# Designing a minibinder for a Nitrincola nitrogen fixation protein

The target is a nitrogen fixation protein from Nitrincola, or possibly one domain of it: MKIAVTSQNRKTVTGHAGRCRKFWIYTLEESRVVDKSLLELSKDESFHDSDSNAPHPLDNMNILLTAEVGKGLSARLARKGIRVVVTQETDPDSAIKQLVQTTE

The starting binder: NPESAAEVSERELEIDKIIFKTKLLNAMREARKYGRGTRAEVMAMPEFRAYHRAFLAKNADAIRRLQ

The two are predicted to dock like this:
């Protein structure tokens, strides 16, 4: 499973998901994080500036985790099978860790 | 690399669990503003109970397989 986190500043979970160009990509196996990598889109590849009907570098994501998303983008990604979720967590690692922890 | 129906349903359960937990944590943070916000208190709220039942109904077969 792959979770993309919007992180334009590379440090926090950011909003403005449609214009975001930098994403932390977490790969999960058996509820464990097995990889974390930075994906950086070109200017023309942001969701705002790309063709919604064309292949996109984030098409293989299962979840987009973000601080803020518009209804139009959420609906676009849902049609591609990508679930968009808003979080109030500010640290990307902490946000993912809370989601995969079994301690609750 | 075709996936089986069982593999698809188990992946969907895993995704739905993550989304459920995100929404629960958001609801707990929001309720904390009013002196509430324990997991038990949020899980008892009518809207969240309805969401929890829908989650269980959607994923019933996958949950049964993984017991």
């Amino acid at each position: 499973m792959k979770i993309a986190v919007t992180s334009q500043n590379r440090k926090t979970v950011t909003g403005h998901a449609g214009r975001c160009r930098k994403f932390w990509i977490y790969t999960l196996e058996e509820s464990r994080v097995v990889d974390k990598s930075l994906l950086e889109l070109s200017k023309d590849e942001s969701f705002h500036d790309s063709d919604s009907n064309a292949p996109h570098p984030l098409d293989n994501m299962n979840i987009l985790l973000t601080a803020e998303v518009g209804k139009g983008l959420s609906a676009r990604l849902a049609r591609k099978g990508i679930r968009v979720v808003v979080t109030q967590e500010t640290d990307p690692d902490s946000a993912i860790k809370q989601l995969v922890q079994t301690t609750e | 690399n075709p996936e089986s129906a069982a593999e698809v349903s188990e992946r969907e359960l895993e995704i739905d669990k993550i989304i459920f937990k995100t929404k629960l944590l958001n609801a707990m943070r929001e309720a904390r503003k009013y002196g509430r916000g324990t997991r038990a208190e949020v899980m008892a709220m009518p809207e969240f109970r309805a969401y929890h039942r829908a989650f269980l109904a959607k994923n019933a077969d996958a949950i049964r397989r993984l017991q």

All structures and outcomes here are computed predictions, not laboratory measurements.

## Helix 1 and the target's Val86 to Glu89 stretch

The first mutant changes binder asparagine 26 to aspartate and arginine 49 to lysine. Asn26 hydrogen-bonds to the backbone of target Val86, while Arg49 has no lasting contact. Predicted affinity falls. Neither new residue engages the target, and binder Arg29 loses its salt bridge to target Glu89. Aspartate cannot donate a hydrogen bond as asparagine does, which may be the problem.

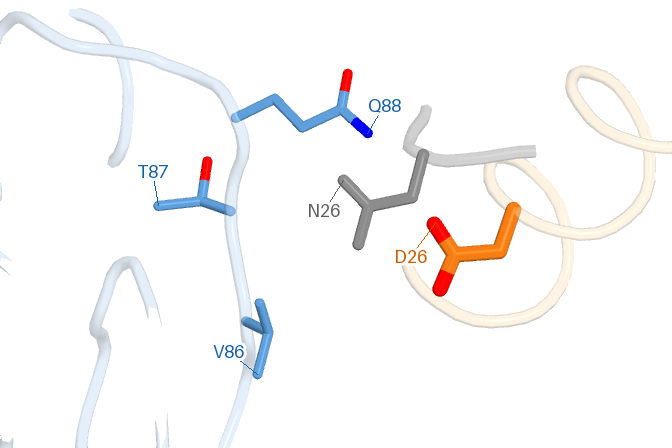
Asparagine 26 to aspartate near target Val86, Thr87 and Gln88, with the old side chain gray, the new one orange and target residues blue. The close-ups each come from a single predicted structure, whose polar contacts are dashed; the text counts only contacts that most of the models share.

Next come arginine 29 to lysine and tyrosine 51 to arginine. Arg29 hydrogen-bonds to target Gln88 and pairs with Glu89; Tyr51 makes no regular contact. Predicted binding is improved, making this the current lead. Lys29 bonds to the Gln88 backbone, and binder Asn26 settles against target Thr87 and Gln88. Lysine may fit this edge better, though Arg51, still off the target, could contribute indirectly.

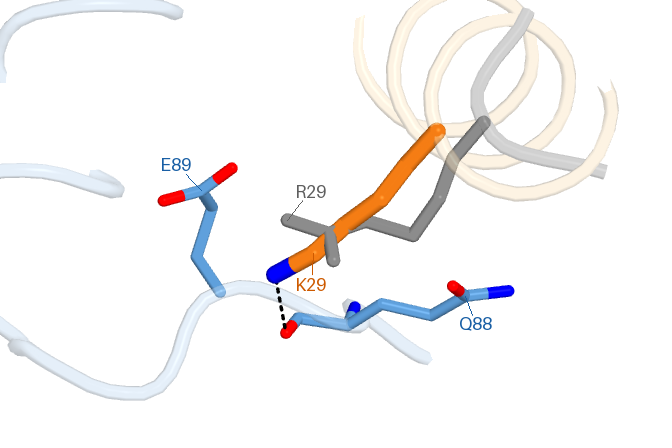
Arginine 29 to lysine, with target Gln88 and Glu89.

## The hydrophobic patch and its edges

Isoleucine 18 to methionine is paired with arginine 39 to lysine. Binder Ile18 rests against target Met1, Ile63 and Leu99, and Arg39 grazes Thr103. Predicted affinity is lower. Met18 trades target Ile63 for Val100, Lys39 finds no partner, and several nearby contacts loosen. A branched side chain may fill this patch better than flexible methionine.

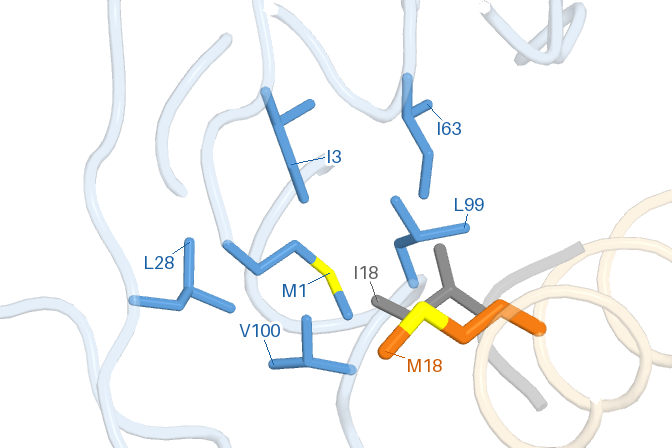
Isoleucine 18 to methionine among target Met1, Ile63, Leu99 and Val100.

Another mutant combines isoleucine 15 to leucine with lysine 29 to arginine. Binder Ile15 sits against target Met1, Asn62, Ile63 and Arg83, while Lys29 bonds to the Gln88 backbone. Predicted binding is sharply reduced, and the binder cannot be placed reliably. The starting design docks with Arg29, so I suspect leucine's different branching, but the changes are not separated.

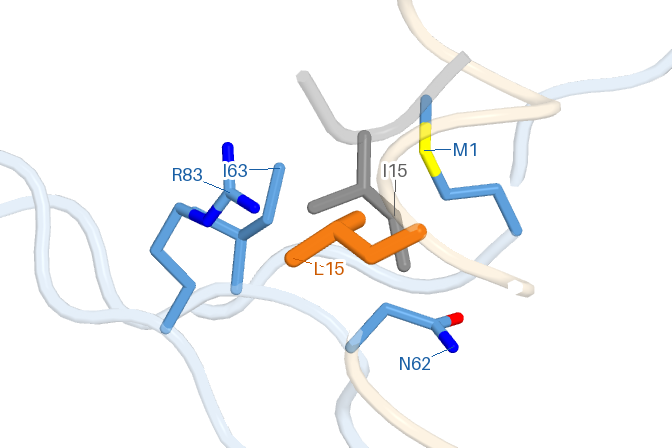
Isoleucine 15 to leucine, with target Met1, Asn62, Ile63 and Arg83.

Lysine 29 to arginine is then tried with glutamate 30 to leucine. Beside Lys29's backbone bond, binder Glu30 only brushes target Gln88. Predicted affinity falls steeply, with no trustworthy docking. Placing a greasy side chain at a polar rim may be costly, although Glu30's faint contact hardly explains so large a loss.

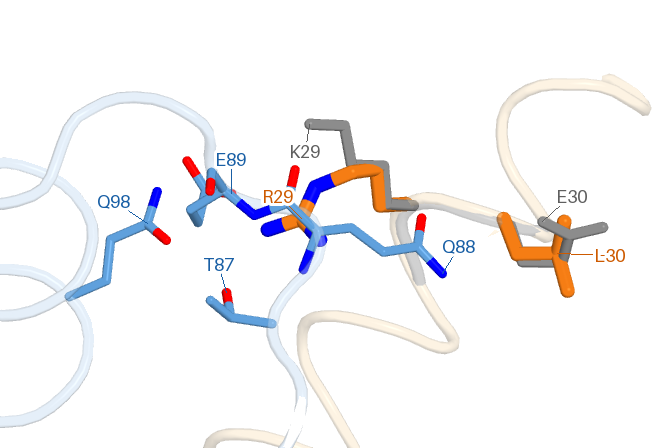
Lysine 29 to arginine and glutamate 30 to leucine, overlaid on the earlier pose near target Gln88 and Glu89.

Threonine 22 to isoleucine is made alone. Binder Thr22 lies against target Val85 and Thr87. Predicted affinity rises, and this becomes the current lead. Ile22 reaches target Leu65, Val85 and Leu99, and binder Ile19 regains contact with Val85. Isoleucine keeps threonine's branching but replaces the hydroxyl with more hydrocarbon, which likely suits this nonpolar surface.

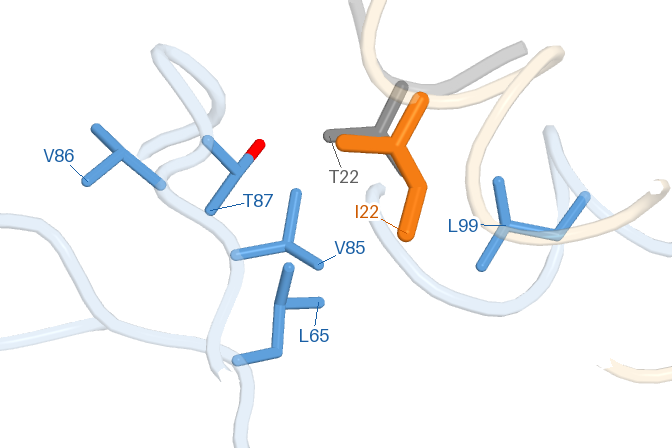
Threonine 22 to isoleucine, with target Leu65, Val85, Thr87 and Leu99.

The next changes are lysine 23 to tyrosine and arginine 39 to lysine. Binder Lys23 has no settled contact, and Arg39 skims target Thr103. Predicted binding is improved, so both are carried into the current lead. Tyr23 leans on target Val85, while Lys39 lies along Thr103 and Glu104. Both plausibly extend the interface, though Lys39 made no such contact in the earlier Met18 mutant.

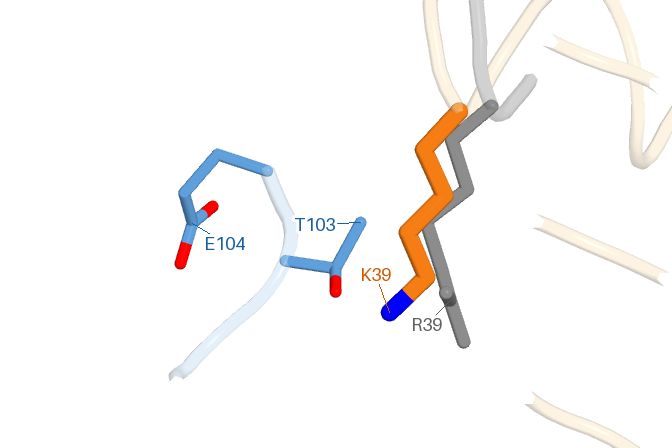
Arginine 39 to lysine beside target Thr103 and Glu104.

## The polar rim and the target's C-terminal tail

Asparagine 26 to glutamine comes with lysine 39 to tyrosine. Binder Asn26 now bonds to the backbones of target Val86 and Gln88, and Lys39 contacts Thr103 and Glu104. Predicted affinity is much lower, and the binder's placement is uncertain. Glutamine may be too long for those backbone bonds, and tyrosine removes a positive charge beside Glu104. Either could be responsible.

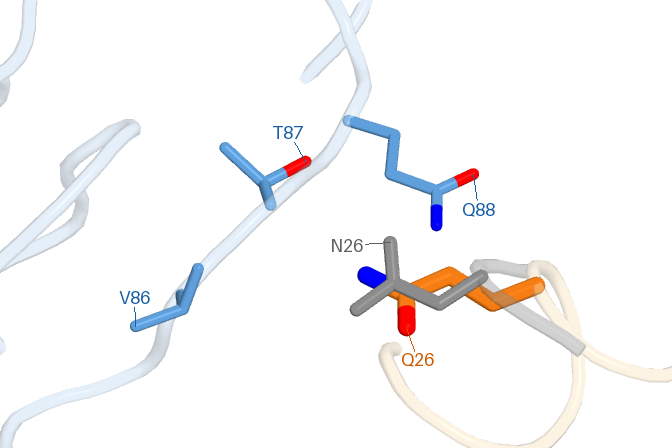
Asparagine 26 to glutamine, with target Val86, Thr87 and Gln88.

Now take leucine 25 to histidine with lysine 58 to tryptophan. Binder Leu25 touches target Gln98, and Lys58 sits near the similarly charged Arg83. Predicted binding is reduced. His25 still meets Gln98, but Trp58 stays clear of the target. Binder Lys21 shifts a backbone bond from target Gln98 to Leu99, and binder Met28 leaves target Thr103. Disturbing the tail may outweigh any relief of repulsion.

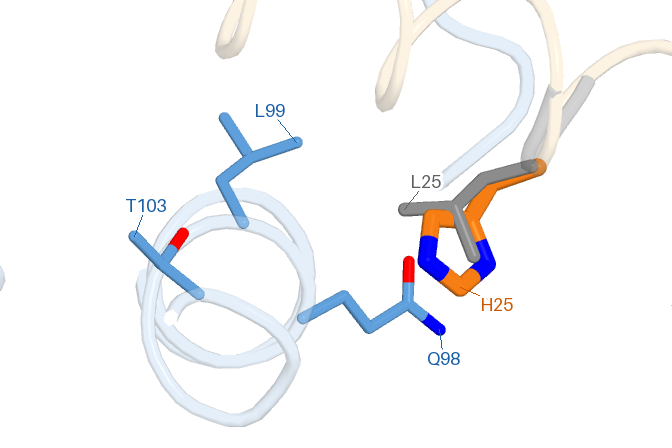
Leucine 25 to histidine near target Gln98, Leu99 and Thr103.

Lysine 21 to valine is combined with lysine 58 to glutamate. Binder Lys21 hydrogen-bonds to target Thr103 and the Gln98 and Gln101 backbones, and touches Leu99; Lys58 is near Arg83. Predicted affinity drops heavily, leaving no dependable complex. Glutamate should complement Arg83, so the likelier cause is valine, which is short and has no side-chain donor for the tail.

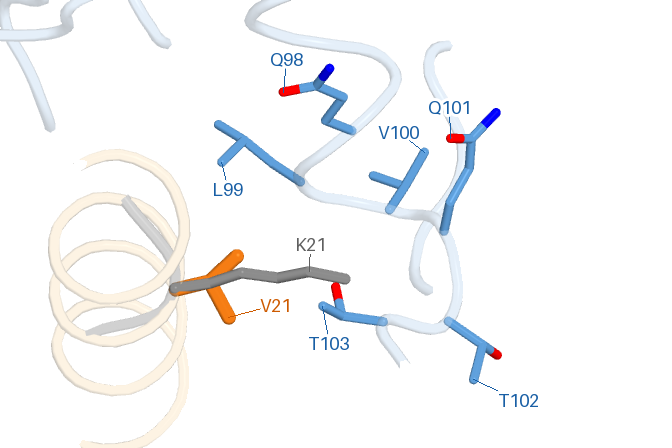
Lysine 21 to valine, overlaid on the earlier pose beside target Gln98 through Thr103.

## The flanks of the interface

This mutant changes glutamate 14 to aspartate and tyrosine 23 to histidine. Binder Glu14 brushes target Met1, and Tyr23 rests on Val85. Predicted binding is essentially unchanged, and the current lead stays. Asp14 still skims Met1, while His23 only grazes Val85. Both positions seem tolerant, suggesting that close ring contact at 23 is not essential.

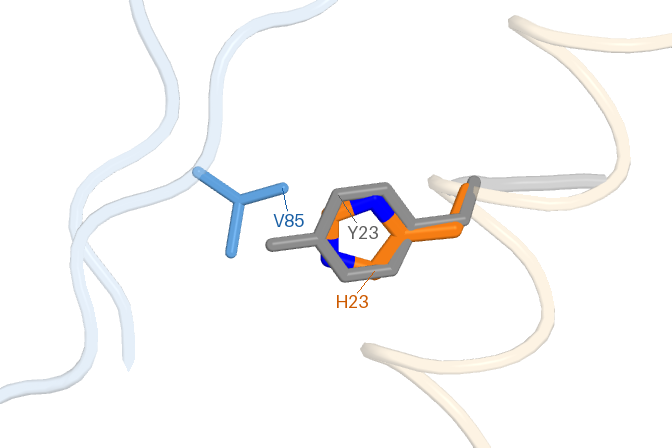
Tyrosine 23 to histidine next to target Val85.

Glutamate 30 to leucine returns, with lysine 39 to histidine. Binder Glu30 lightly touches target Gln88, and Lys39 runs along Thr103 and Glu104. Predicted affinity is far lower. Neither replacement holds a contact, and binder Met28 loses target Thr103. Shorter, mostly neutral histidine probably serves the acidic tail poorly, but Leu30 is also suspect, since both mutants containing it fare badly.

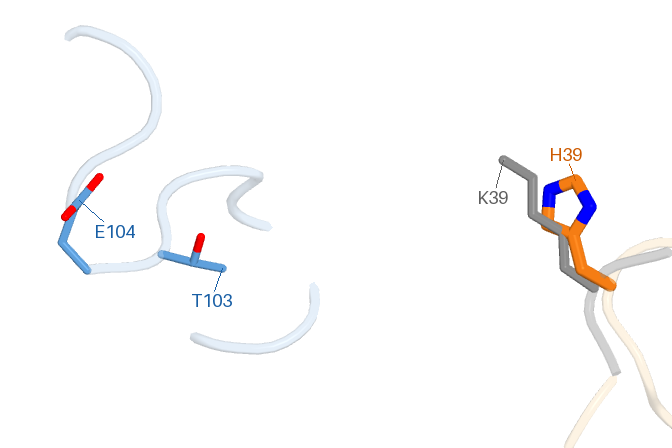
Lysine 39 to histidine, with target Thr103 and Glu104.

Lysine 21 to leucine is tested with asparagine 26 to lysine. Binder Lys21 bonds to the target's tail, and Asn26 to the Val86 and Gln88 backbones. Predicted binding is greatly reduced, and no convincing arrangement emerges. Leucine lacks lysine's amino group, and lysine lacks asparagine's compact amide, so both polar anchors are probably lost together.

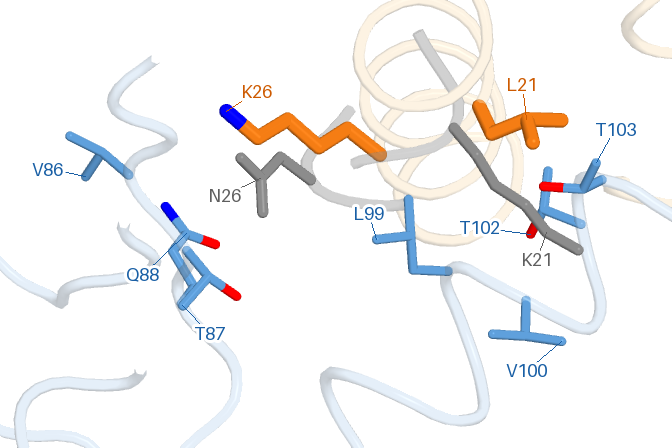
Lysine 21 to leucine and asparagine 26 to lysine, with target Val86, Gln88, Leu99 and Thr103.

Lysine 29 to arginine and lysine 39 to arginine restore two starting residues. Binder Lys29 now contacts target Gln88, bonds to its backbone and pairs with Glu89; Lys39 meets Thr103 and Glu104. Predicted affinity falls. Arg29 keeps the salt bridge but loses the backbone bond, and Arg39 touches only Glu104. Charge is preserved, so side-chain shape appears to matter at one or both sites.

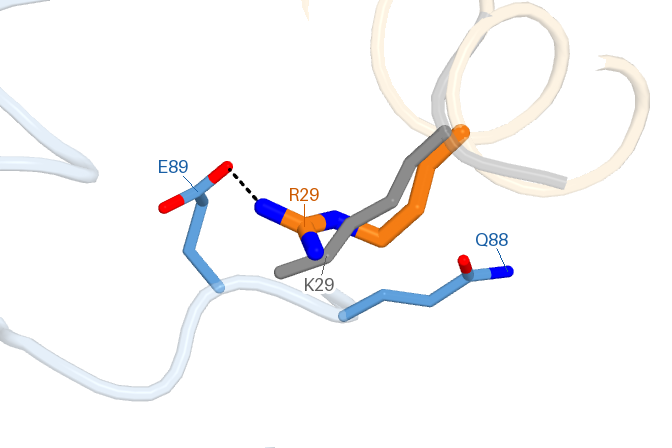
Lysine 29 to arginine, with target Gln88 and Glu89.

## The surface around target Ile63 and Arg83

Isoleucine 15 to histidine accompanies lysine 21 to leucine. Binder Ile15 nestles against target Met1, Asn62 and Ile63, while Lys21 bonds to the tail. Predicted affinity is much lower, and the docking is unreliable. A flat, polar ring may fit Ile15's place poorly, though losing Lys21's hydrogen bonds could be enough by itself.

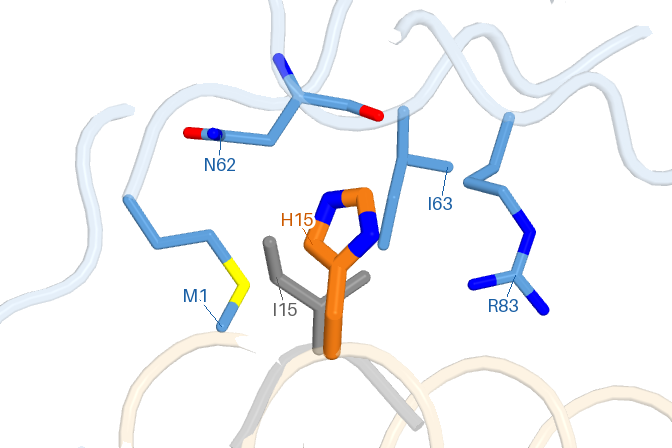
Isoleucine 15 to histidine, overlaid on the earlier pose near target Met1, Asn62, Ile63 and Arg83.

Isoleucine 19 to glutamate is paired with asparagine 26 to tyrosine. Binder Ile19 contacts target Ile63, Arg83 and Val85, and Asn26 bonds to the Val86 and Gln88 backbones. Predicted binding is strongly reduced. Binder Glu19 and Glu12 both form salt bridges with target Arg83, but position 19 loses Ile63. Tyr26 touches Gln88 without the backbone bonds, binder Ile22 leaves target Leu65, and Lys29 loses its backbone bond. The new charge pairs apparently cannot repay these losses.

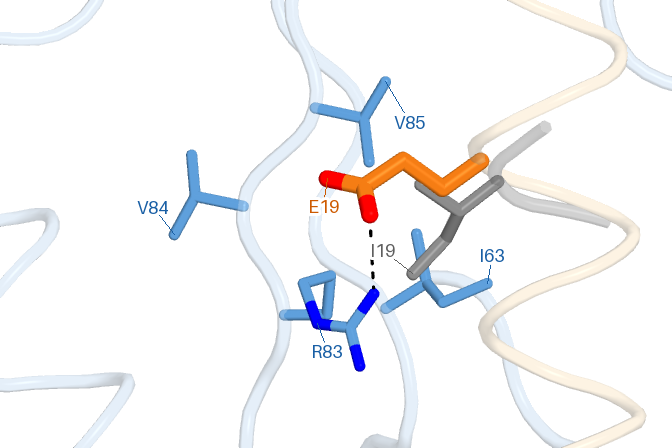
Isoleucine 19 to glutamate, with target Ile63, Arg83 and Val85.

## What this target wants

The best design carries threonine 22 to isoleucine, lysine 23 to tyrosine, arginine 29 to lysine, arginine 39 to lysine and tyrosine 51 to arginine. Its predicted affinity is far higher than the starting binder's, and its interface is modelled with confidence.

Its sequence: NPESAAEVSERELEIDKIIFKIYLLNAMKEARKYGRGTKAEVMAMPEFRARHRAFLAKNADAIRRLQ

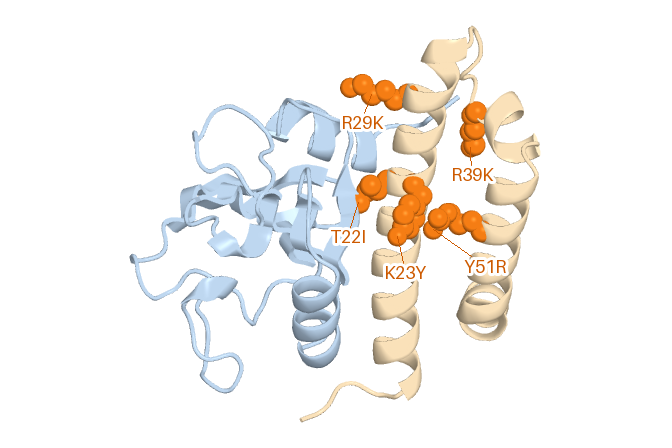
The final complex, with the target pale blue, the binder pale orange and side chains that differ from the start as orange spheres.

The predictions favor branched hydrophobic residues along binder helix 1: isoleucines at 15, 18, 19 and 22, covering target Met1, Ile63, Leu65, Val85 and Leu99. Ile22 has the cleanest support because it is the only change tested alone.

Around that core, they favor well-fitted hydrogen-bond donors: binder Lys21 for the target's tail, Asn26 for the Val86 and Gln88 backbones, and Lys29 for Gln88 and Glu89. Binder Leu25, Met28 and Lys39 add contacts along target Gln98 to Glu104, and Asp16 pairs with target Arg83. Binder positions 14 and 23 allow some variation.

The predictions argue against replacing Lys21 or Asn26, putting leucine at 30, swapping Lys29 and Lys39 for arginines, or trading core packing for a salt bridge. Each warning rests on paired changes, so the blame for any single residue remains an inference.